Client: The target is [ribosomal protein bS18]-alanine N-acetyltransferase from Clostridium.

Target sequence: MEKVTLKLMDNMDVEGVHNVSKLSLKEGWSLTEISKELSNEFANYIVLKSSSDEVIGFAGAWIIASEGQITNVAIHPSYRGKGFGFKIMEALIKHLNSKDCYDITLEVRESNIIAQNLYKSLGFKSEGIRKNFYEDNKESAVIMWLHK

Starting nanobody sequence: EVQLVESGGGLVQPGGSLTLSCAASGFWGRIEIAAWYRQAPGKKRELVAGITDDSRAAYMDSVKGRFTISRDNAKNSVYLQMNSLRAEDTAVYYCATAYSRSDADWGIAFHKPLWGQGTLVTVSS

Structure prediction before any mutation:
Amino acid sequence: MEKVTLKLMDNMDVEGVHNVSKLSLKEGWSLTEISKELSNEFANYIVLKSSSDEVIGFAGAWIIASEGQITNVAIHPSYRGKGFGFKIMEALIKHLNSKDCYDITLEVRESNIIAQNLYKSLGFKSEGIRKNFYEDNKESAVIMWLHK
Amino acid sequence: EVQLVESGGGLVQPGGSLTLSCAASGFWGRIEIAAWYRQAPGKKRELVAGITDDSRAAYMDSVKGRFTISRDNAKNSVYLQMNSLRAEDTAVYYCATAYSRSDADWGIAFHKPLWGQGTLVTVSS
């Protein structure tokens, strides 16, 4: 079993997050953007690290008025399909709850039923639609909320 | 490409008022979450106020009752009304926002944080 660690992101994780971001996002974050986000008091980021202390995933949210908006979730491509997306989301939600943030939202592609079902298993429910949300194909987003 | 432009800064006497504006350009969606930060000389950047997409707001303690954050979704704009200004409010004020730029893993919209260039507010006699 791969031994993994979940922790709050710190300055030592910036290069690892940059690497995962570049591998997972069409327009990944620059090192400067990641460093600015780490200094953002609204932002709350968890990293997933391998047994060799390498960053293999990150997830984060902004907290405003006790409400969490998930900003992104990324897992290193070589580590996908192993339940780590669920594990890092669960850790992020627990962290947000520890900061008295119980209303949490995200947007997901209307066509991505697999991801929507994952979020439902974490307790999220569909509560709205934003039309023409995704730039590439103008697909609608489902707005999902977790209310505790 | 989305750009954030702050405006409305300037020189004002103690007790005065200013309204800062932050407008997004090149954007065909809407601002999801927005915040105002400030950085005074020799200090680190600090959060002033934040607002959600349905206009719920939060403030740092030292500005509560004096500052009001608001938004106009039709104009993709966020505002900071600053009243009863004090010398300690002197700073460069930055707008930061998260936009929905699709392509995140798991189908979650990618909320790349964007920062403006800043607008200077000087409160002095």
């Amino acid at each position: 079993m791969e031994k993994v660690t979940l922790k709050l992101m710190d300055n030592m994780d910036v290069e690892g997050v940059h690497n995962v971001s570049k591998l997972s996002l069409k327009e990944g974050w620059s090192l400067t953007e990641i460093s600015k986000e780490l200094s953002n008091e609204f932002a709350n980021y968890i990293v997933l690290k391998s047994s060799s202390d390498e960053v293999i995933g990150f997830a984060g949210a902004w907290i405003i008025a006790s409400e969490g908006q998930i900003t992104n979730v990324a897992i290193h491509p070589s580590y996908r399909g192993k339940g780590f997306g669920f594990k890092i989301m669960e850790a992020l939600i627990k962290h947000l709850n520890s900061k008295d943030c119980y209303d949490i939202t995200l947007e997901v592609r209307e066509s991505n039923i697999i991801a929507q079902n994952l979020y439902k298993s974490l307790g999220f429910k569909s509560e709205g639609i934003r039309k023409n949300f995704y730039e590439d194909n103008k697909e609608s987003a489902v707005i999902m909320w977790l209310h505790k | 490409e989305v750009q954030l432009v702050e405006s409305g800064g300037g020189l004002v006497q103690p007790g005065g008022s200013l309204t800062l504006s932050c407008a997004a350009s090149g954007f065909w969606g809407r601002i999801e979450i927005a915040a105002w930060y400030r950085q005074a000389p020799g200090k680190k950047r600090e959060l002033v106020a934040g607002i959600t997409d349905d206009s719920r707001a939060a403030y740092m303690d030292s500005v509560k009752g004096r500052f009001t954050i608001s938004r106009d979704n039709a104009k993709n704009s966020v505002y900071l009304q600053m009243n009863s200004l004090r010398a300690e409010d002197t700073a460069v004020y930055y707008c930061a926002t998260a936009y929905s730029r699709s392509d995140a893993d798991w189908g979650i919209a990618f909320h790349k944080p964007l920062w403006g260039q800043g607008t200077l507010v000087t409160v002095s006699s």

Consultant: All structures and binding effects here are computed predictions, with no measurements behind them.

Client: Numbering sequentially along each chain, the first candidate changes the binder's tryptophan 28 to aspartate and alanine 34 to glycine in CDR1, and alanine 57 to tyrosine in CDR2. What happens?

Consultant: Predicted affinity decreases, so the starting design remains the template. The original residues only graze the target's Lys138, Ile64 and Ala65, respectively. The candidate has no reliable bound structure, and no single substitution can be blamed.

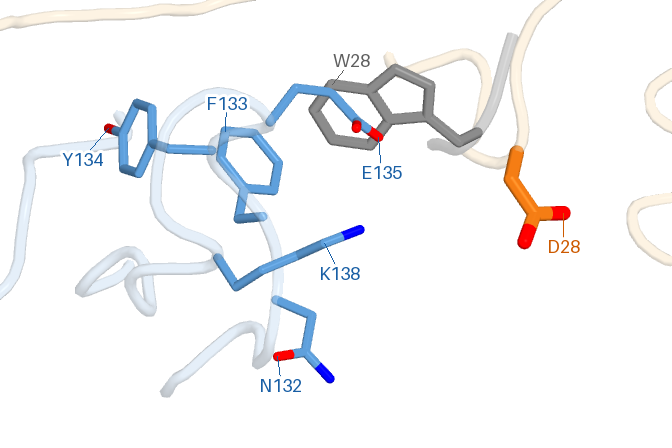
Tryptophan 28 to aspartate near the target's Asn132 and Lys138, with the old side chain gray, the new one orange and target residues blue. These views use one predicted model apiece and draw its polar contacts as dashes; the discussion ignores those that don't recur across predictions.

Client: What about glycine 50 to valine in CDR2?

Consultant: That is predicted to be harmful. Gly50 lightly touches the target's Phe42 and Ile64, and with valine the nanobody cannot be placed convincingly. There may be no room for a branched side chain.

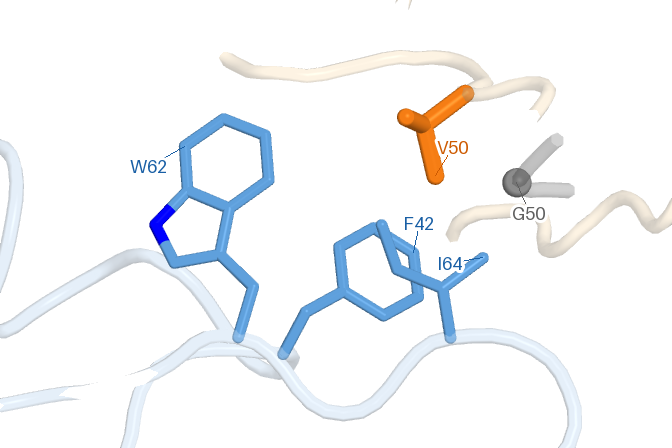
Glycine 50 to valine beside the target's Phe42, Trp62 and Ile64.

Client: And threonine 97 to asparagine, alanine 98 to aspartate and aspartate 103 to glutamate, all in CDR3?

Consultant: This candidate is expected to be a weaker binder. In the template, Thr97 and Ala98 skim the target's Trp62, while Asp103 forms a salt bridge with its Arg109. The new contacts are uncertain, though burying a charge beside Trp62 could be costly.

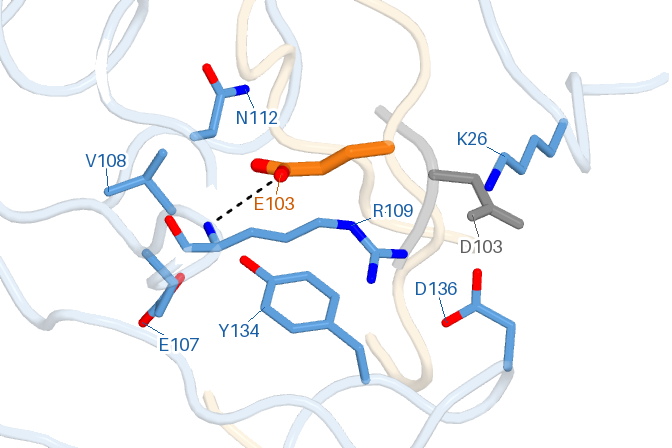
Aspartate 103 to glutamate, with the target's Arg109, Tyr134 and Asp136.

Client: How about threonine 52 to tyrosine in CDR2, with lysine 112 to histidine in CDR3?

Consultant: The pair is predicted to be harmful. Thr52 sits at the edge of the target's Ile64 and Glu67, and Lys112 pairs with its Glu33. A mostly neutral histidine would probably give up that salt bridge, but no dependable complex emerges to show it.

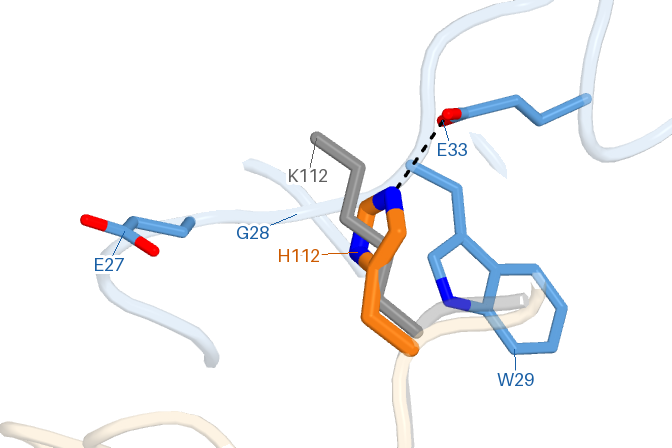
Lysine 112 to histidine near the target's Glu27, Trp29 and Glu33.

Client: Next come arginine 56 to aspartate in CDR2, plus aspartate 105 to glutamine and histidine 111 to proline in CDR3.

Consultant: Predicted affinity decreases. The template's Arg56 and Asp105 make salt bridges with the target's Glu67 and Arg80. Its His111 hydrogen-bonds to the target's Gln69 and Glu107 and pairs backbone to backbone with Thr71. The candidate's placement is unresolved, but aspartate could repel Glu67, and proline lacks the amide hydrogen that backbone pairing often uses.

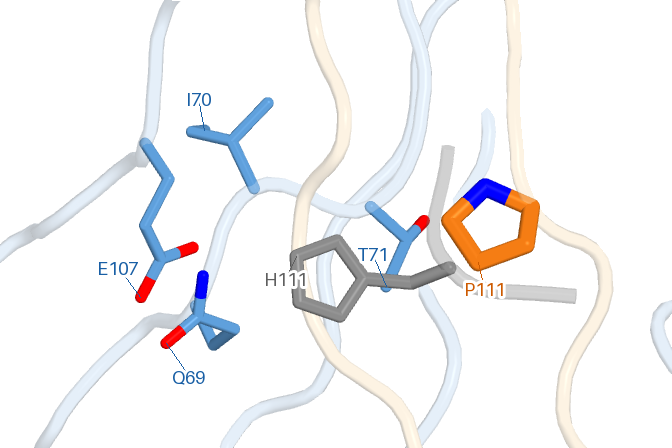
Histidine 111 to proline beside the target's Gln69, Thr71 and Glu107.

Client: What of arginine 56 to leucine with threonine 97 to tyrosine?

Consultant: A weaker binder is expected. Leucine cannot keep the salt bridge to the target's Glu67, and tyrosine might crowd its Trp62. Without a trustworthy bound structure, the cause stays open.

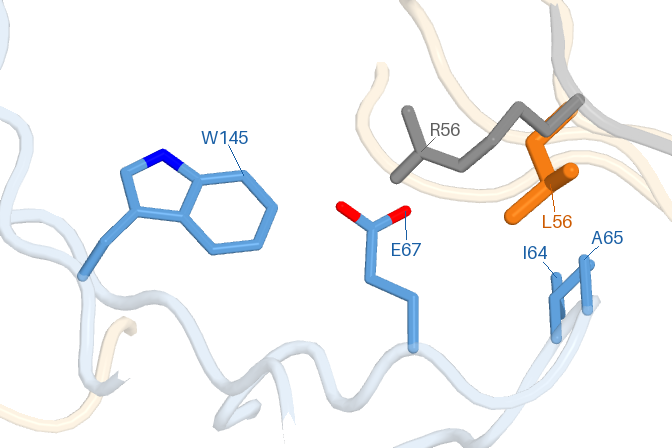
Arginine 56 to leucine, with the candidate overlaid on the template's pose near the target's Ile64, Ala65 and Glu67.

Client: And threonine 97 to glutamate with aspartate 103 to tyrosine?

Consultant: Predicted affinity decreases sharply, and the template is still the starting design. The pair removes the charge facing the target's Arg109 and adds one near its Trp62. Either might hurt, but the candidate settles into no credible binding arrangement.

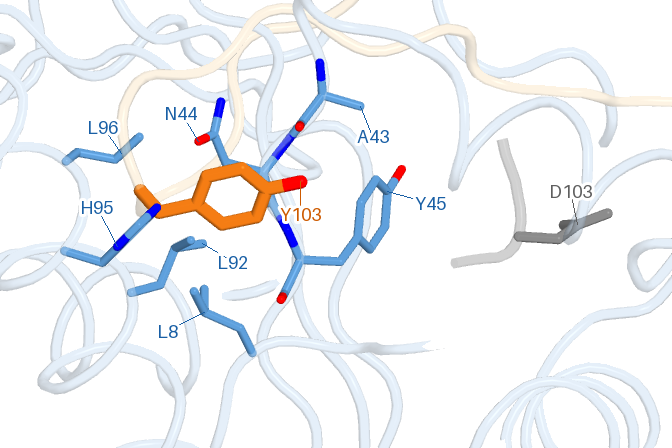
Aspartate 103 to tyrosine, with the candidate overlaid on the template's pose and the target's Ala43, Asn44 and Tyr45 drawn.

Client: What about arginine 30 to glycine in CDR1, arginine 56 to glutamine in CDR2 and serine 102 to glutamate in CDR3?

Consultant: Predicted affinity increases, and this becomes the template. Arg30 lies close to the target's Arg130, so glycine plausibly relieves repulsion. Where Ser102 makes only glancing contact, Glu102 rests against the target's Leu25 and Lys26 and hydrogen-bonds to the Lys26 backbone. Gln56 loses the salt bridge to the target's Glu67, which is evidently dispensable in this combination. The credit belongs to the set.

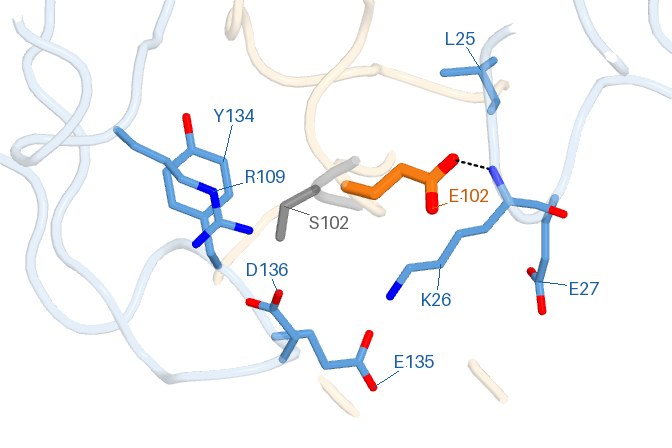
Serine 102 to glutamate, with the target's Leu25, Lys26 and Arg109.

Client: Then isoleucine 33 to methionine in CDR1, with aspartate 53 to arginine in CDR2?

Consultant: Together they are predicted to be helpful, and both carry forward. Met33 keeps isoleucine's contacts with the target's Trp62, Ile64 and Gln69 and also reaches Glu67 and Gly68. Arg53 trades a salt bridge with the target's Arg130 for packing against it, despite their like charges. The broader packing may outweigh that electrostatic cost.

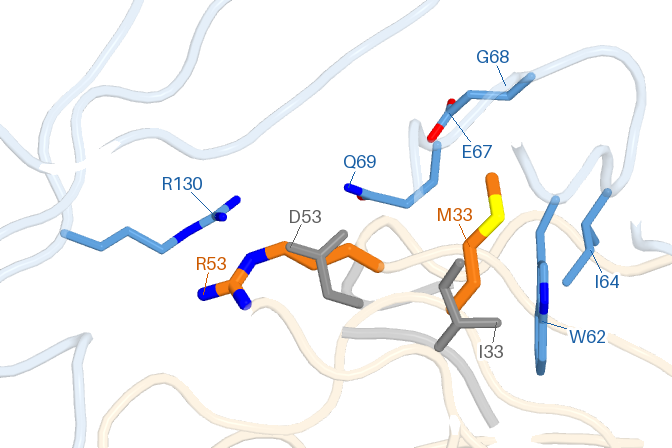
Isoleucine 33 to methionine and aspartate 53 to arginine, with the target's Trp62, Ile64, Gln69 and Arg130.

Client: What does methionine 33 to proline do?

Consultant: It decreases predicted affinity, so methionine stays. Pro33 retains only the target's Trp62 and Gln69 as partners, and a new salt bridge from the binder's Arg53 to the target's Glu107 does not compensate. This surface seems to suit a long, flexible side chain.

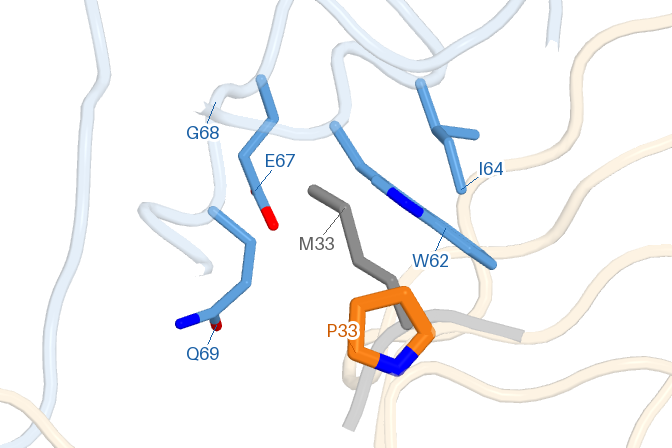
Methionine 33 to proline beside the target's Trp62, Ile64 and Gln69.

Client: And threonine 52 to leucine with aspartate 54 to serine, both in CDR2?

Consultant: This is expected to be a weaker binder, leaving the template unchanged. Leu52 touches the target's Ile64 and Glu67 as threonine does, and Ser54 removes a like charge near Glu67. However, the binder's Met33 loses the target's Ile64, Glu67 and Gly68, perhaps because leucine displaces it.

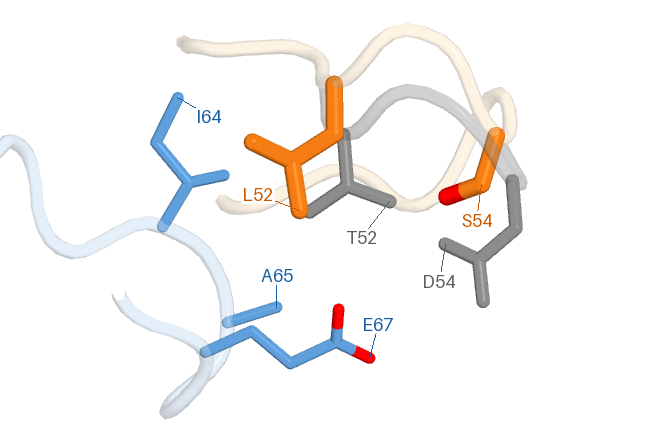
Threonine 52 to leucine and aspartate 54 to serine near the target's Ile64, Ala65 and Glu67.

Client: How does alanine 98 to histidine fare in CDR3?

Consultant: The substitution is predicted to be helpful and joins the template. Alanine hardly reaches the target, whereas histidine lies against its Trp62 and Thr71 and hydrogen-bonds to its Glu37 and Trp62. A polar ring appears to fill unused space, outweighing a lost backbone hydrogen bond from the binder's Gly107 to the target's Asn112.

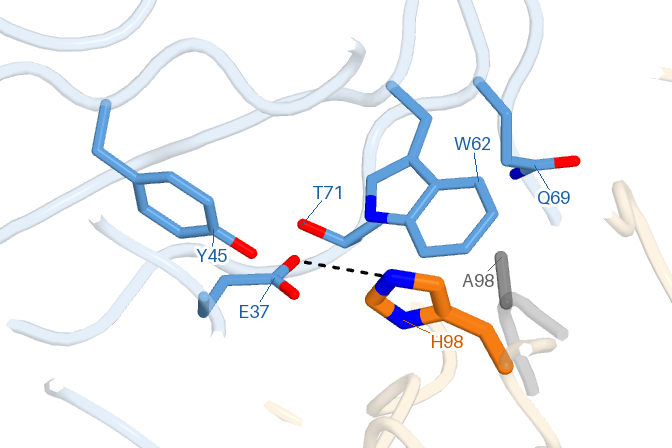
Alanine 98 to histidine among the target's Glu37, Trp62 and Thr71.

Client: What about glutamate 102 to tyrosine, histidine 111 to methionine and proline 113 to asparagine, all in CDR3?

Consultant: Predicted affinity decreases, and none is kept. Tyr102 touches the target's Glu27 but loses hydrogen bonds to the Lys26 and Glu27 backbone. Met111 preserves backbone pairing with the target's Thr71 but drops histidine's bonds to Gln69 and Glu107. Asn113 exchanges packing on the target's Trp29 for a hydrogen bond to Glu37. The lost polar contacts may explain the result.

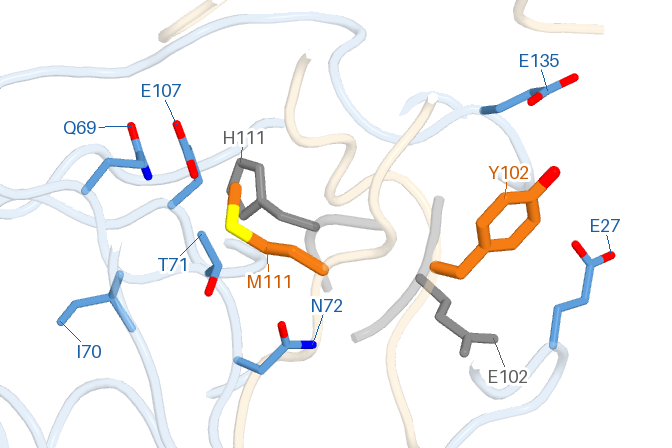
Histidine 111 to methionine and glutamate 102 to tyrosine, with the target's Glu27, Gln69, Thr71 and Glu107.

Client: And alanine 34 to serine in CDR1, with alanine 109 to isoleucine in CDR3?

Consultant: This candidate is expected to be a stronger binder and becomes the template. Ala109 touches the target's Phe133 and pairs with its Glu107 backbone. Ile109 instead nestles among the target's Ile70, Thr71, Asn72, Val73, Leu106 and Tyr119, pairing with the Val73 backbone. Ser34, like alanine, only brushes the target's Trp62 and Ile64. Filling that largely hydrophobic pocket is the likelier explanation, although neither substitution appears alone.

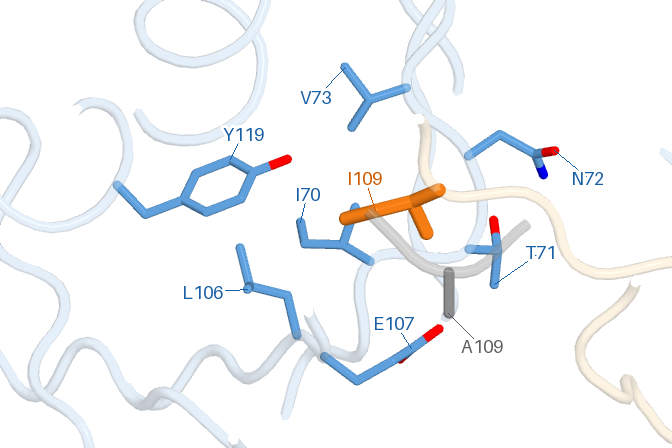
Alanine 109 to isoleucine among the target's Ile70, Val73, Leu106 and Tyr119.

Client: What does isoleucine 31 to alanine do in CDR1?

Consultant: It is predicted to be very harmful. Neither residue holds a steady target contact, so direct contacts do not explain it. Nearby, the binder's Trp28 loses the target's Asn132 and Glu135, while the binder's Phe27 moves onto the target's Phe133 and Glu135. Ile31 may support the loop's shape from within.

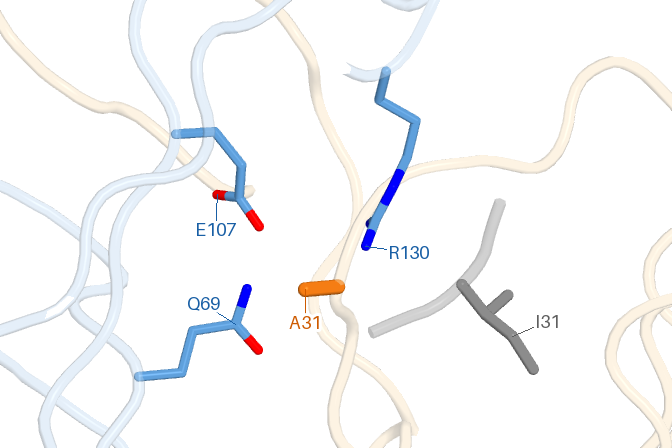
Isoleucine 31 to alanine, with the template overlaid on the candidate's pose near the target's Gln69, Glu107 and Arg130.

Client: Which design comes out best overall?

Consultant: The template that gains Ser34 and Ile109, which also carries Gly30, Met33, Arg53, Gln56, His98 and Glu102. Its predicted affinity is far above the starting design's, and its interface is modelled with confidence.

Final sequence: EVQLVESGGGLVQPGGSLTLSCAASGFWGGIEMSAWYRQAPGKKRELVAGITRDSQAAYMDSVKGRFTISRDNAKNSVYLQMNSLRAEDTAVYYCATHYSREDADWGIIFHKPLWGQGTLVTVSS

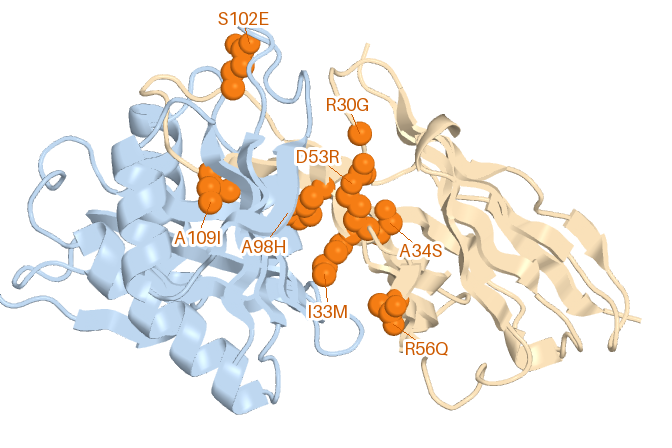
The whole final complex, with the target pale blue, the binder pale orange and side chains that differ from the start as orange spheres.

Client: So what does this target want from a binder?

Consultant: The predictions favor side chains that fill its nonpolar surfaces: a branched hydrophobic residue at binder position 109 for the target's Val73 and Leu106 pocket, a long flexible one at 33 across its Trp62 and Ile64, and a polar ring at 98 against its Trp62 and Thr71. They favor keeping the binder's His111 for hydrogen bonding, and its Phe110 and Pro113 against the target's Trp29. Around this core, the binder's Glu32, Glu102, Asp105 and Lys112 pair with the target's Arg130, Lys26, Arg80 and Glu33, respectively.

In the binder, the predictions disfavor valine at 50, proline at 33 and especially alanine at 31. Less certainly, since the evidence comes from combined substitutions, they argue against a positive charge at 30 and against replacing Thr52, Thr97, Asp103 or His111.